# Side-chain changes in a minibinder against a PhoU domain-containing protein

The surface this binder covered on its target, a bacterial PhoU domain-containing protein, was mostly helical, with leucine, isoleucine and valine side chains bordered by charged residues and loops. The binder had 63 residues in three helices. All structures here were computer models, and all binding effects were predicted from them, not measured.

Target sequence: MMVLSFFKKNDSGLELISHRTIKMLADARHSFDLASAAVLSGADYDSVAEDIRVTDDHINKTEQDLRGDLVTHIAVHGGSDIGVVLSYTLLIKKIERIGDQAKNILDLAEEGVSFVGEDDVAELIEVRRSISAMFAEAADLMAENTSEQAQDFYDRATELRRSIEGKIRDFMHSDQPGVYAVPRAVLYRYWKRIVSNLAGVVTGVAEPLQNLGYLDDGQTDIDD

Starting binder, the first lead: MTKAEYRAQVMEGFKGANKGHVVALMREFMNAVFNDEEESDASIERITDRFKDNGAELIKREQ

Folding the sequences together gives this model.
Amino acid sequence: MMVLSFFKKNDSGLELISHRTIKMLADARHSFDLASAAVLSGADYDSVAEDIRVTDDHINKTEQDLRGDLVTHIAVHGGSDIGVVLSYTLLIKKIERIGDQAKNILDLAEEGVSFVGEDDVAELIEVRRSISAMFAEAADLMAENTSEQAQDFYDRATELRRSIEGKIRDFMHSDQPGVYAVPRAVLYRYWKRIVSNLAGVVTGVAEPLQNLGYLDDGQTDIDD
Amino acid sequence: MTKAEYRAQVMEGFKGANKGHVVALMREFMNAVFNDEEESDASIERITDRFKDNGAELIKREQ
């Protein structure tokens, strides 16, 4: 598994980019925690929605700054670091998607969905807590990691995704009324996407061209 | 040429390519990626494939 060590090759431009992507992820976590509080903990929708709107503006500004930083890096250094720049572009896209998925959870609260007092709210709170902890772990691993740490994160994310997928299937086949099953299935679906994107943020690949979707095992000639 | 050999050739070609042309290609790629609204990775894969093809053409013109 690729570790993020190539992001630390004593280049102040790449260090700035790394720092800004970690901050962007922290903003996405903030939105996730607030959206979660609106549906699971009774937090006031209007206050949460305002905070998330401000946070989303900051995420969008950070993305624009990062796009400029990446272009500047290529303009100064040429195509030597093209693979690193492409990898960061895709990583930033995954963080942007996480921010969007936090807003999708907030949309449930806007529709009046609340799990406060529900029979399974303790279970939902534990899943949310686990995902929020994974944001913090991902940020730490983006800053510094070993191959073993990144693999461990990926394995735990994979197991959580499989568990979430099982819950979604259970709700799809449930005898419970739609007002019980549908909001839960929707929430778990957004959680699955967030966990998938967090895994992608941590678990880049060693070869930059491999990150670009060109890769098949090298078993098909291009020029035949 | 295998896919692995092709990738290595493209990556090496970017080292010698005109900086302004590489910047233009990267801007197009980034615009496509960040304007994409699909939730799946399929559209990102297509965008990445187009970048590869455009990069290969750039490198051919500059050899």

## 1. Methionine 30 to tryptophan, aspartate 41 to histidine

Binder Met30, in helix 2, lay against target Arg67, Leu70 and Val71, while Asp41, in helix 3, had no stable contact. Grafting both changes onto the current lead greatly loosened its predicted grip. No reliable bound arrangement emerged. Tryptophan may have been too bulky, but neither change was tested alone.

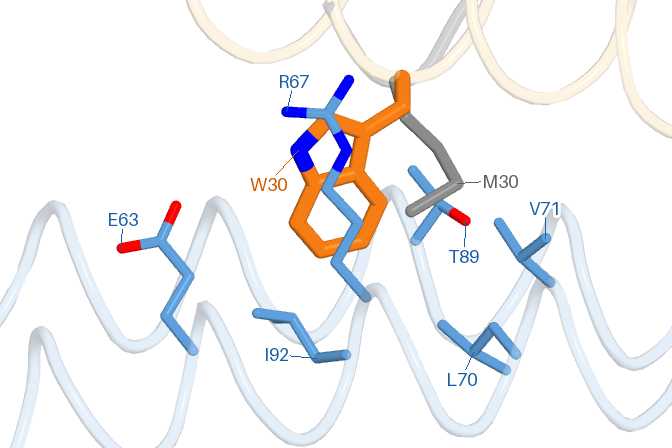
Methionine 30 to tryptophan, with the old side chain gray, the new one orange, and target residues including Arg67, Leu70 and Val71 blue. Here and below, any dashes link polar atoms that lie close in one sampled model; the text counts only contacts that most of the models share.

## 2. Phenylalanine 29 to isoleucine, phenylalanine 34 to methionine

In binder helix 2, Phe29 touched target Leu86, Thr89 and Leu90, and Phe34 touched target Glu63, Arg67, Thr89, Ile92 and Lys93. This pair was a large predicted regression from the current lead. The binder could not be placed with confidence, perhaps because smaller side chains could not replace the rings' broad packing.

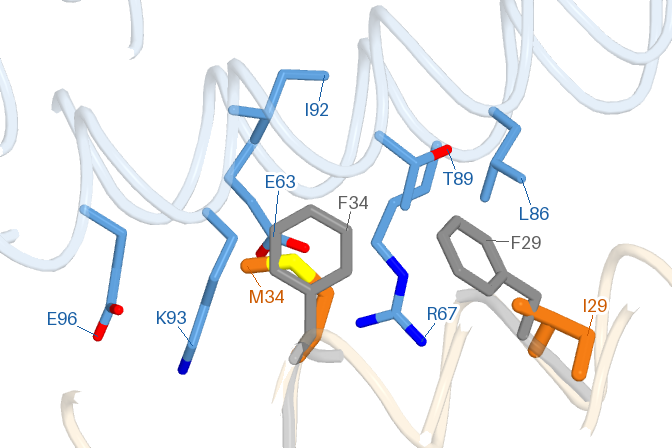
Phenylalanine 29 to isoleucine and phenylalanine 34 to methionine, near target Arg67, Leu86, Thr89 and Lys93.

## 3. Phenylalanine 14 to leucine, aspartate 41 to tyrosine

Binder Phe14, in helix 1, rested on target Gly79 and Ile82, whereas binder Asp41 had no regular partner. For this variant, predicted binding deteriorated sharply. Its placement was uncertain, so contacts could not show which change was responsible.

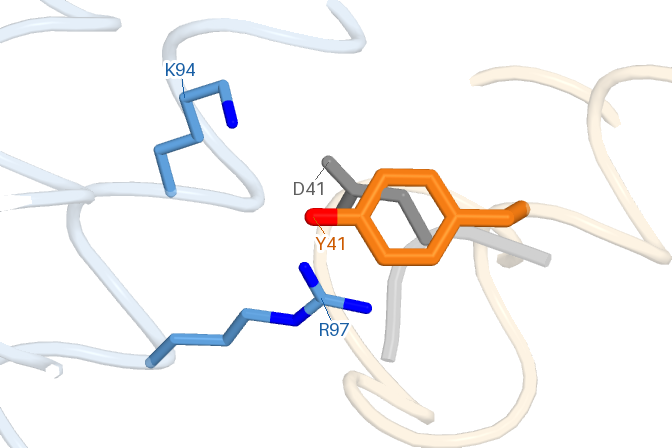
Aspartate 41 to tyrosine, overlaid on the lead's pose, near target Lys94 and Arg97.

## 4. Phenylalanine 29 to tyrosine, phenylalanine 51 to aspartate

Binder Phe29 met target Leu86, Thr89 and Leu90, and binder Phe51, in helix 3, met target Ile82, Leu86 and Leu212. Together the changes severely weakened computed binding. No dependable complex formed, plausibly because burying a hydroxyl or a charge against these largely nonpolar residues is costly.

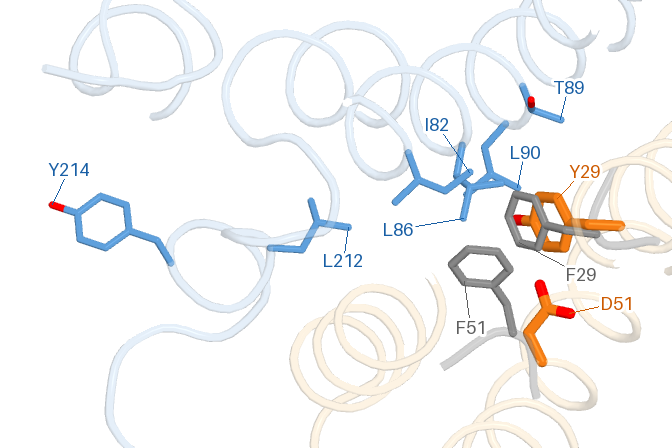
Phenylalanine 29 to tyrosine and phenylalanine 51 to aspartate, near target Ile82, Leu86, Leu90 and Leu212.

## 5. Methionine 1 to leucine

Binder Met1, in the terminal loop, only grazed target Ile222 and Asp223. Putting leucine there left the predicted grip about the same, and the change was not kept. Leu1 made no lasting contact, suggesting that this end contributed little. Elsewhere, binder Met11 picked up target Leu212, and binder Met26 target Thr89.

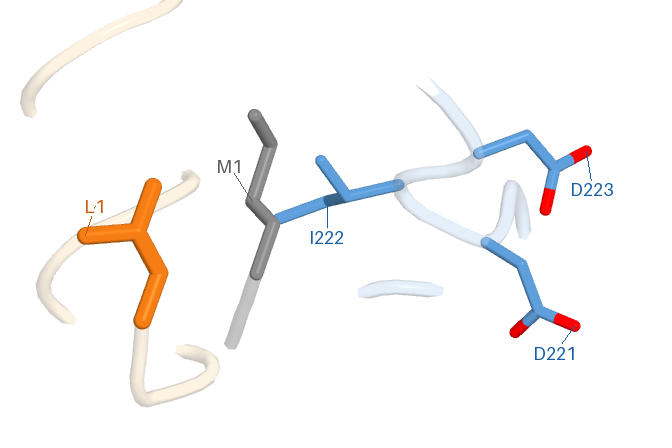
Methionine 1 to leucine, near target Asp221, Ile222 and Asp223.

## 6. Serine 40 to threonine

Binder Ser40 sat in a loop with no consistent target contact. The prediction was essentially no different from that for the current lead, which stayed. Thr40 brushed target Arg97 and binder Met26 reached target Thr89, additions apparently too marginal to matter.

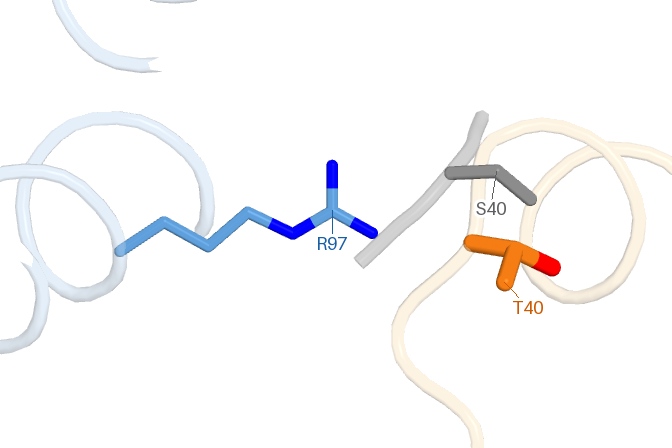
Serine 40 to threonine, near target Arg97.

## 7. Threonine 48 to tyrosine, phenylalanine 51 to tyrosine

In binder helix 3, Thr48 and Phe51 both touched target Leu212, with Phe51 also covering target Ile82 and Leu86. For the double tyrosine variant, modelled binding fell steeply. No trustworthy pose remained. Crowding at position 48 or a buried hydroxyl at 51 could have been the cause.

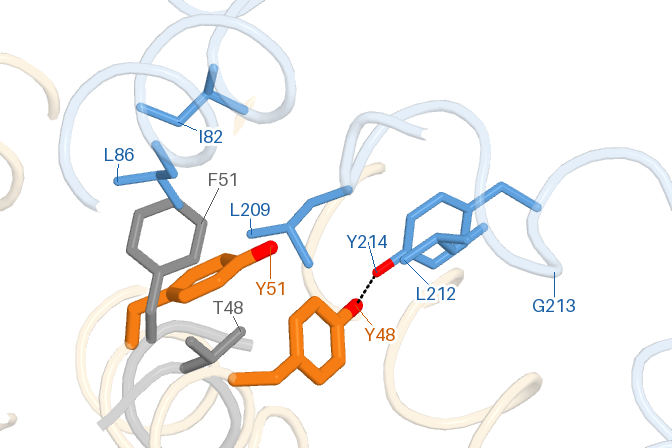
Threonine 48 and phenylalanine 51 to tyrosine, near target Ile82, Leu86, Leu209 and Leu212.

## 8. Methionine 1 to glutamine, arginine 27 to methionine

Binder Met1 skimmed target Ile222 and Asp223, and binder Arg27, in helix 2, leaned on target Val71. These changes left predicted binding much as it was and were not carried forward. Gln1 had no stable partner, Met27 just reached Val71, and binder Met30 gained target Thr89. The arginine's charge therefore seemed dispensable.

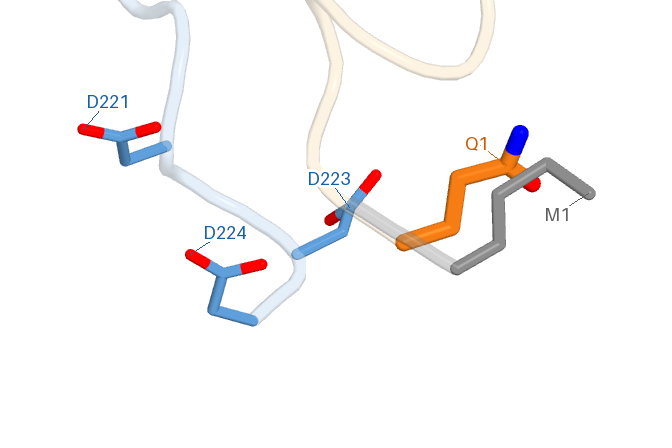
Methionine 1 to glutamine, near target Asp221, Asp223 and Asp224.

## 9. Lysine 52 to leucine

Binder Lys52, in helix 3, lay against target Tyr214. Introducing leucine loosened the current lead's computed grip drastically. The model found no convincing placement. A shorter, branched side chain may have fitted poorly, but the contacts did not explain so large a loss.

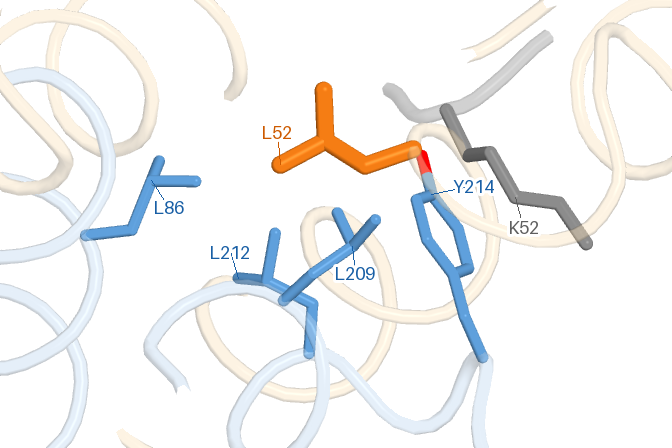
Lysine 52 to leucine, overlaid on the lead's pose, near target Leu86, Leu209, Leu212 and Tyr214.

## 10. Methionine 1 to histidine, phenylalanine 29 to isoleucine

Binder Met1 hardly reached target Ile222 and Asp223, while binder Phe29 sat on target Leu86, Thr89 and Leu90. The result was a major predicted step back from the current lead. The binding mode was unresolved. Since position 1 had tolerated other changes, losing the ring was the likelier cause, though it was not isolated.

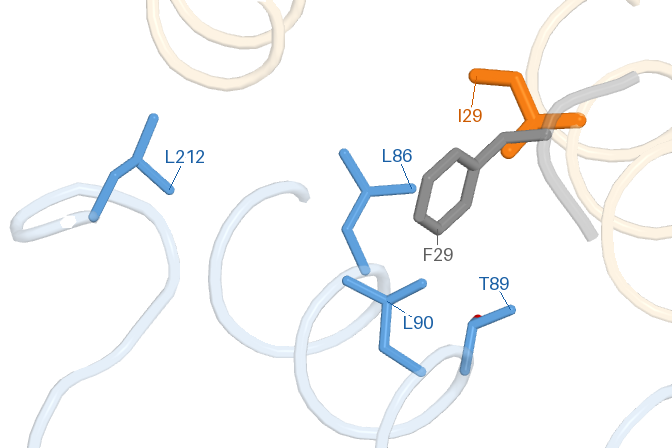
Phenylalanine 29 to isoleucine, near target Leu86, Thr89, Leu90 and Leu212.

## 11. Phenylalanine 51 to asparagine

Binder Phe51 covered target Ile82, Leu86 and Leu212. For the asparagine variant, binding was expected to deteriorate greatly. No reliable pose appeared. A small polar amide probably left this hydrophobic patch underpacked while finding no hydrogen-bond partner among those side chains.

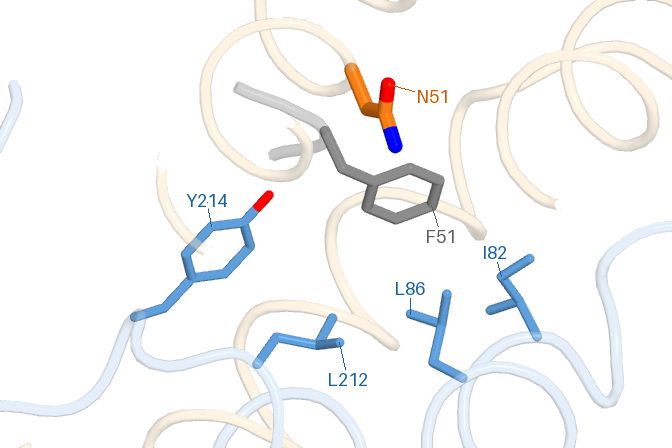
Phenylalanine 51 to asparagine, overlaid on the lead's pose, near target Ile82, Leu86 and Leu212.

## 12. Phenylalanine 51 to histidine

Here a different ring replaced binder Phe51 against target Ile82, Leu86 and Leu212. Histidine weakened predicted binding by a wide margin. The complex was again ill-defined, suggesting that aromaticity was not enough when the ring was smaller and more polar.

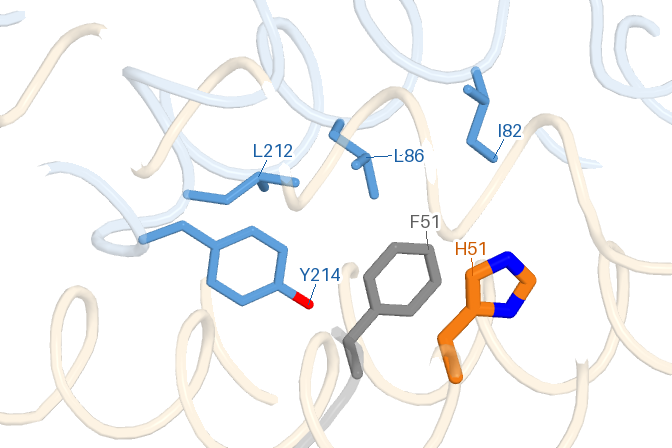
Phenylalanine 51 to histidine, overlaid on the lead's pose, near target Ile82, Leu86 and Leu212.

## 13. Methionine 26 to tyrosine

Binder Met26, in helix 2, contacted target Ile82, Val85 and Leu86. Grafting tyrosine onto the current lead improved its predicted grip, and this variant became the lead.

Tyr26 kept target Val85 and Leu86, gave up Ile82, added Leu70, Val71 and Ile74, and hydrogen-bonded to Thr89. The ring probably filled the nonpolar space more completely, while its hydroxyl had a partner to offset the cost of burial. The binder also shifted on the target.

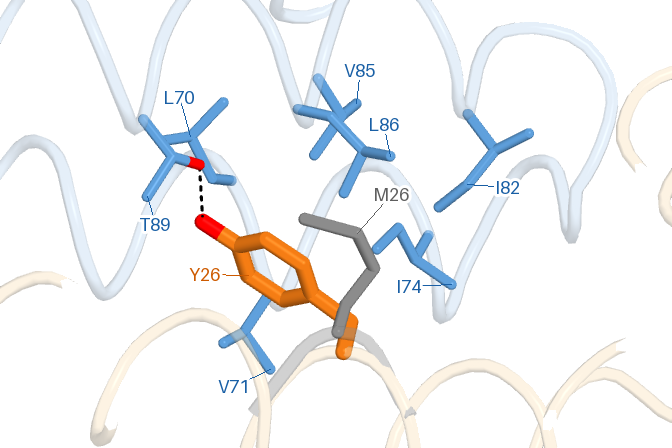
Methionine 26 to tyrosine, near target Leu70, Val71, Ile74, Val85, Leu86 and Thr89.

## 14. Arginine 27 to methionine, phenylalanine 51 to glycine

In the Tyr26 lead, binder Arg27 touched target Val71, and binder Phe51 touched target Ile82 and Leu86. This combination was a large computed regression and was dropped.

Met27 still met Val71, but Gly51 held no contact. The binder moved, bringing its Arg7 onto target Leu209 and Leu212 and its Met11 onto target Gly83. Binder Phe14 lost target Gly79, and binder Lys19 lost both target Gly78 and its hydrogen bond to the Val76 backbone. Removing the ring was the likelier cause, since Met27 had been tolerated in variant 8.

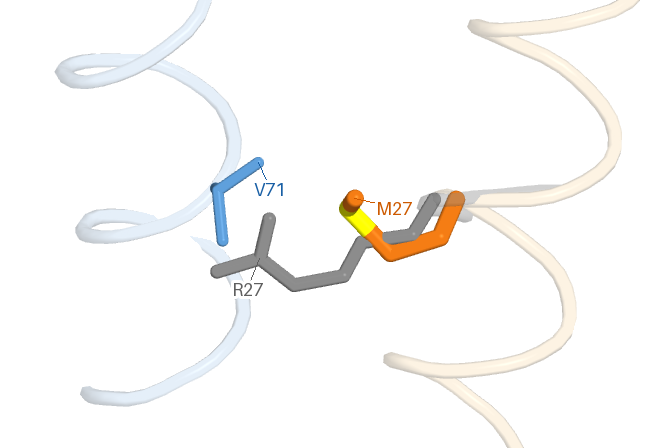
Arginine 27 to methionine, near target Val71.

## 15. Phenylalanine 14 to leucine, lysine 52 to phenylalanine

Binder Phe14 rested on target Gly79 and Ile82, and binder Lys52 now lay against target Leu212. For this variant, predicted binding improved, and both changes were carried forward.

Leu14 kept only Ile82, while Phe52 settled against target Leu86 and Leu209. That hydrophobic packing may have helped, but neither change was isolated. Leu14 had also appeared in variant 3, which cast suspicion on Tyr41 there, although the leads differed.

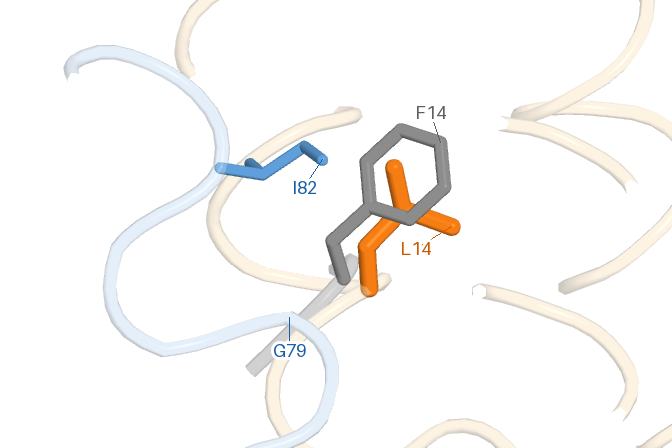
Phenylalanine 14 to leucine, near target Gly79 and Ile82.

## What the predictions favor on this surface

Variant 15 was the best overall, with a confidently modelled interface and far better predicted binding than the start. It combined phenylalanine 14 to leucine, methionine 26 to tyrosine and lysine 52 to phenylalanine.

Final binder: MTKAEYRAQVMEGLKGANKGHVVALYREFMNAVFNDEEESDASIERITDRFFDNGAELIKREQ

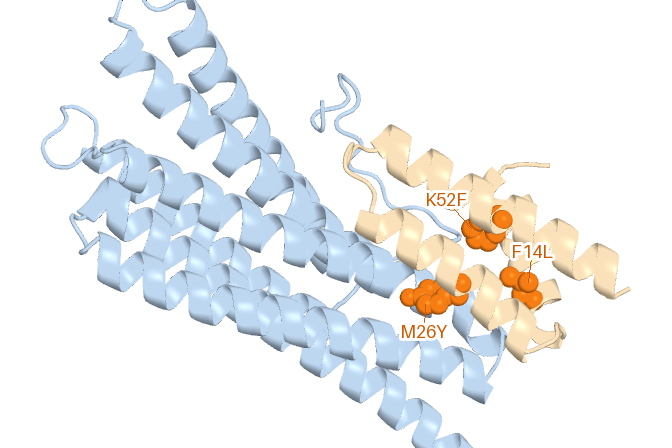
The final complex, with the target pale blue, the binder pale orange, and side chains that differ from the start as orange spheres.

The predictions favor large rings over the nonpolar patch around target Leu86. In binder helix 2, that means tyrosine at 26, within hydrogen-bonding reach of target Thr89. They also favor keeping binder Phe29, Met30 and Phe34, although these were changed only in pairs. In helix 3, they favor phenylalanine at 51, against target Ile82 and Leu86, and at 52, at least alongside binder Leu14.

Polar contacts sat at the rim of the final model, where binder Lys19 hydrogen-bonded to the backbone of target Val76, and binder Glu39 formed salt bridges with target Lys93 and Arg97. Neither position was varied. The changes tried at binder positions 1, 27 and 40 seemed to matter little.

The clearest things to avoid, on these predictions, are smaller or polar side chains at binder position 51 and, at least in the starting design, leucine at 52. Hydrophobicity alone did not appear sufficient without a shape that fitted the surface.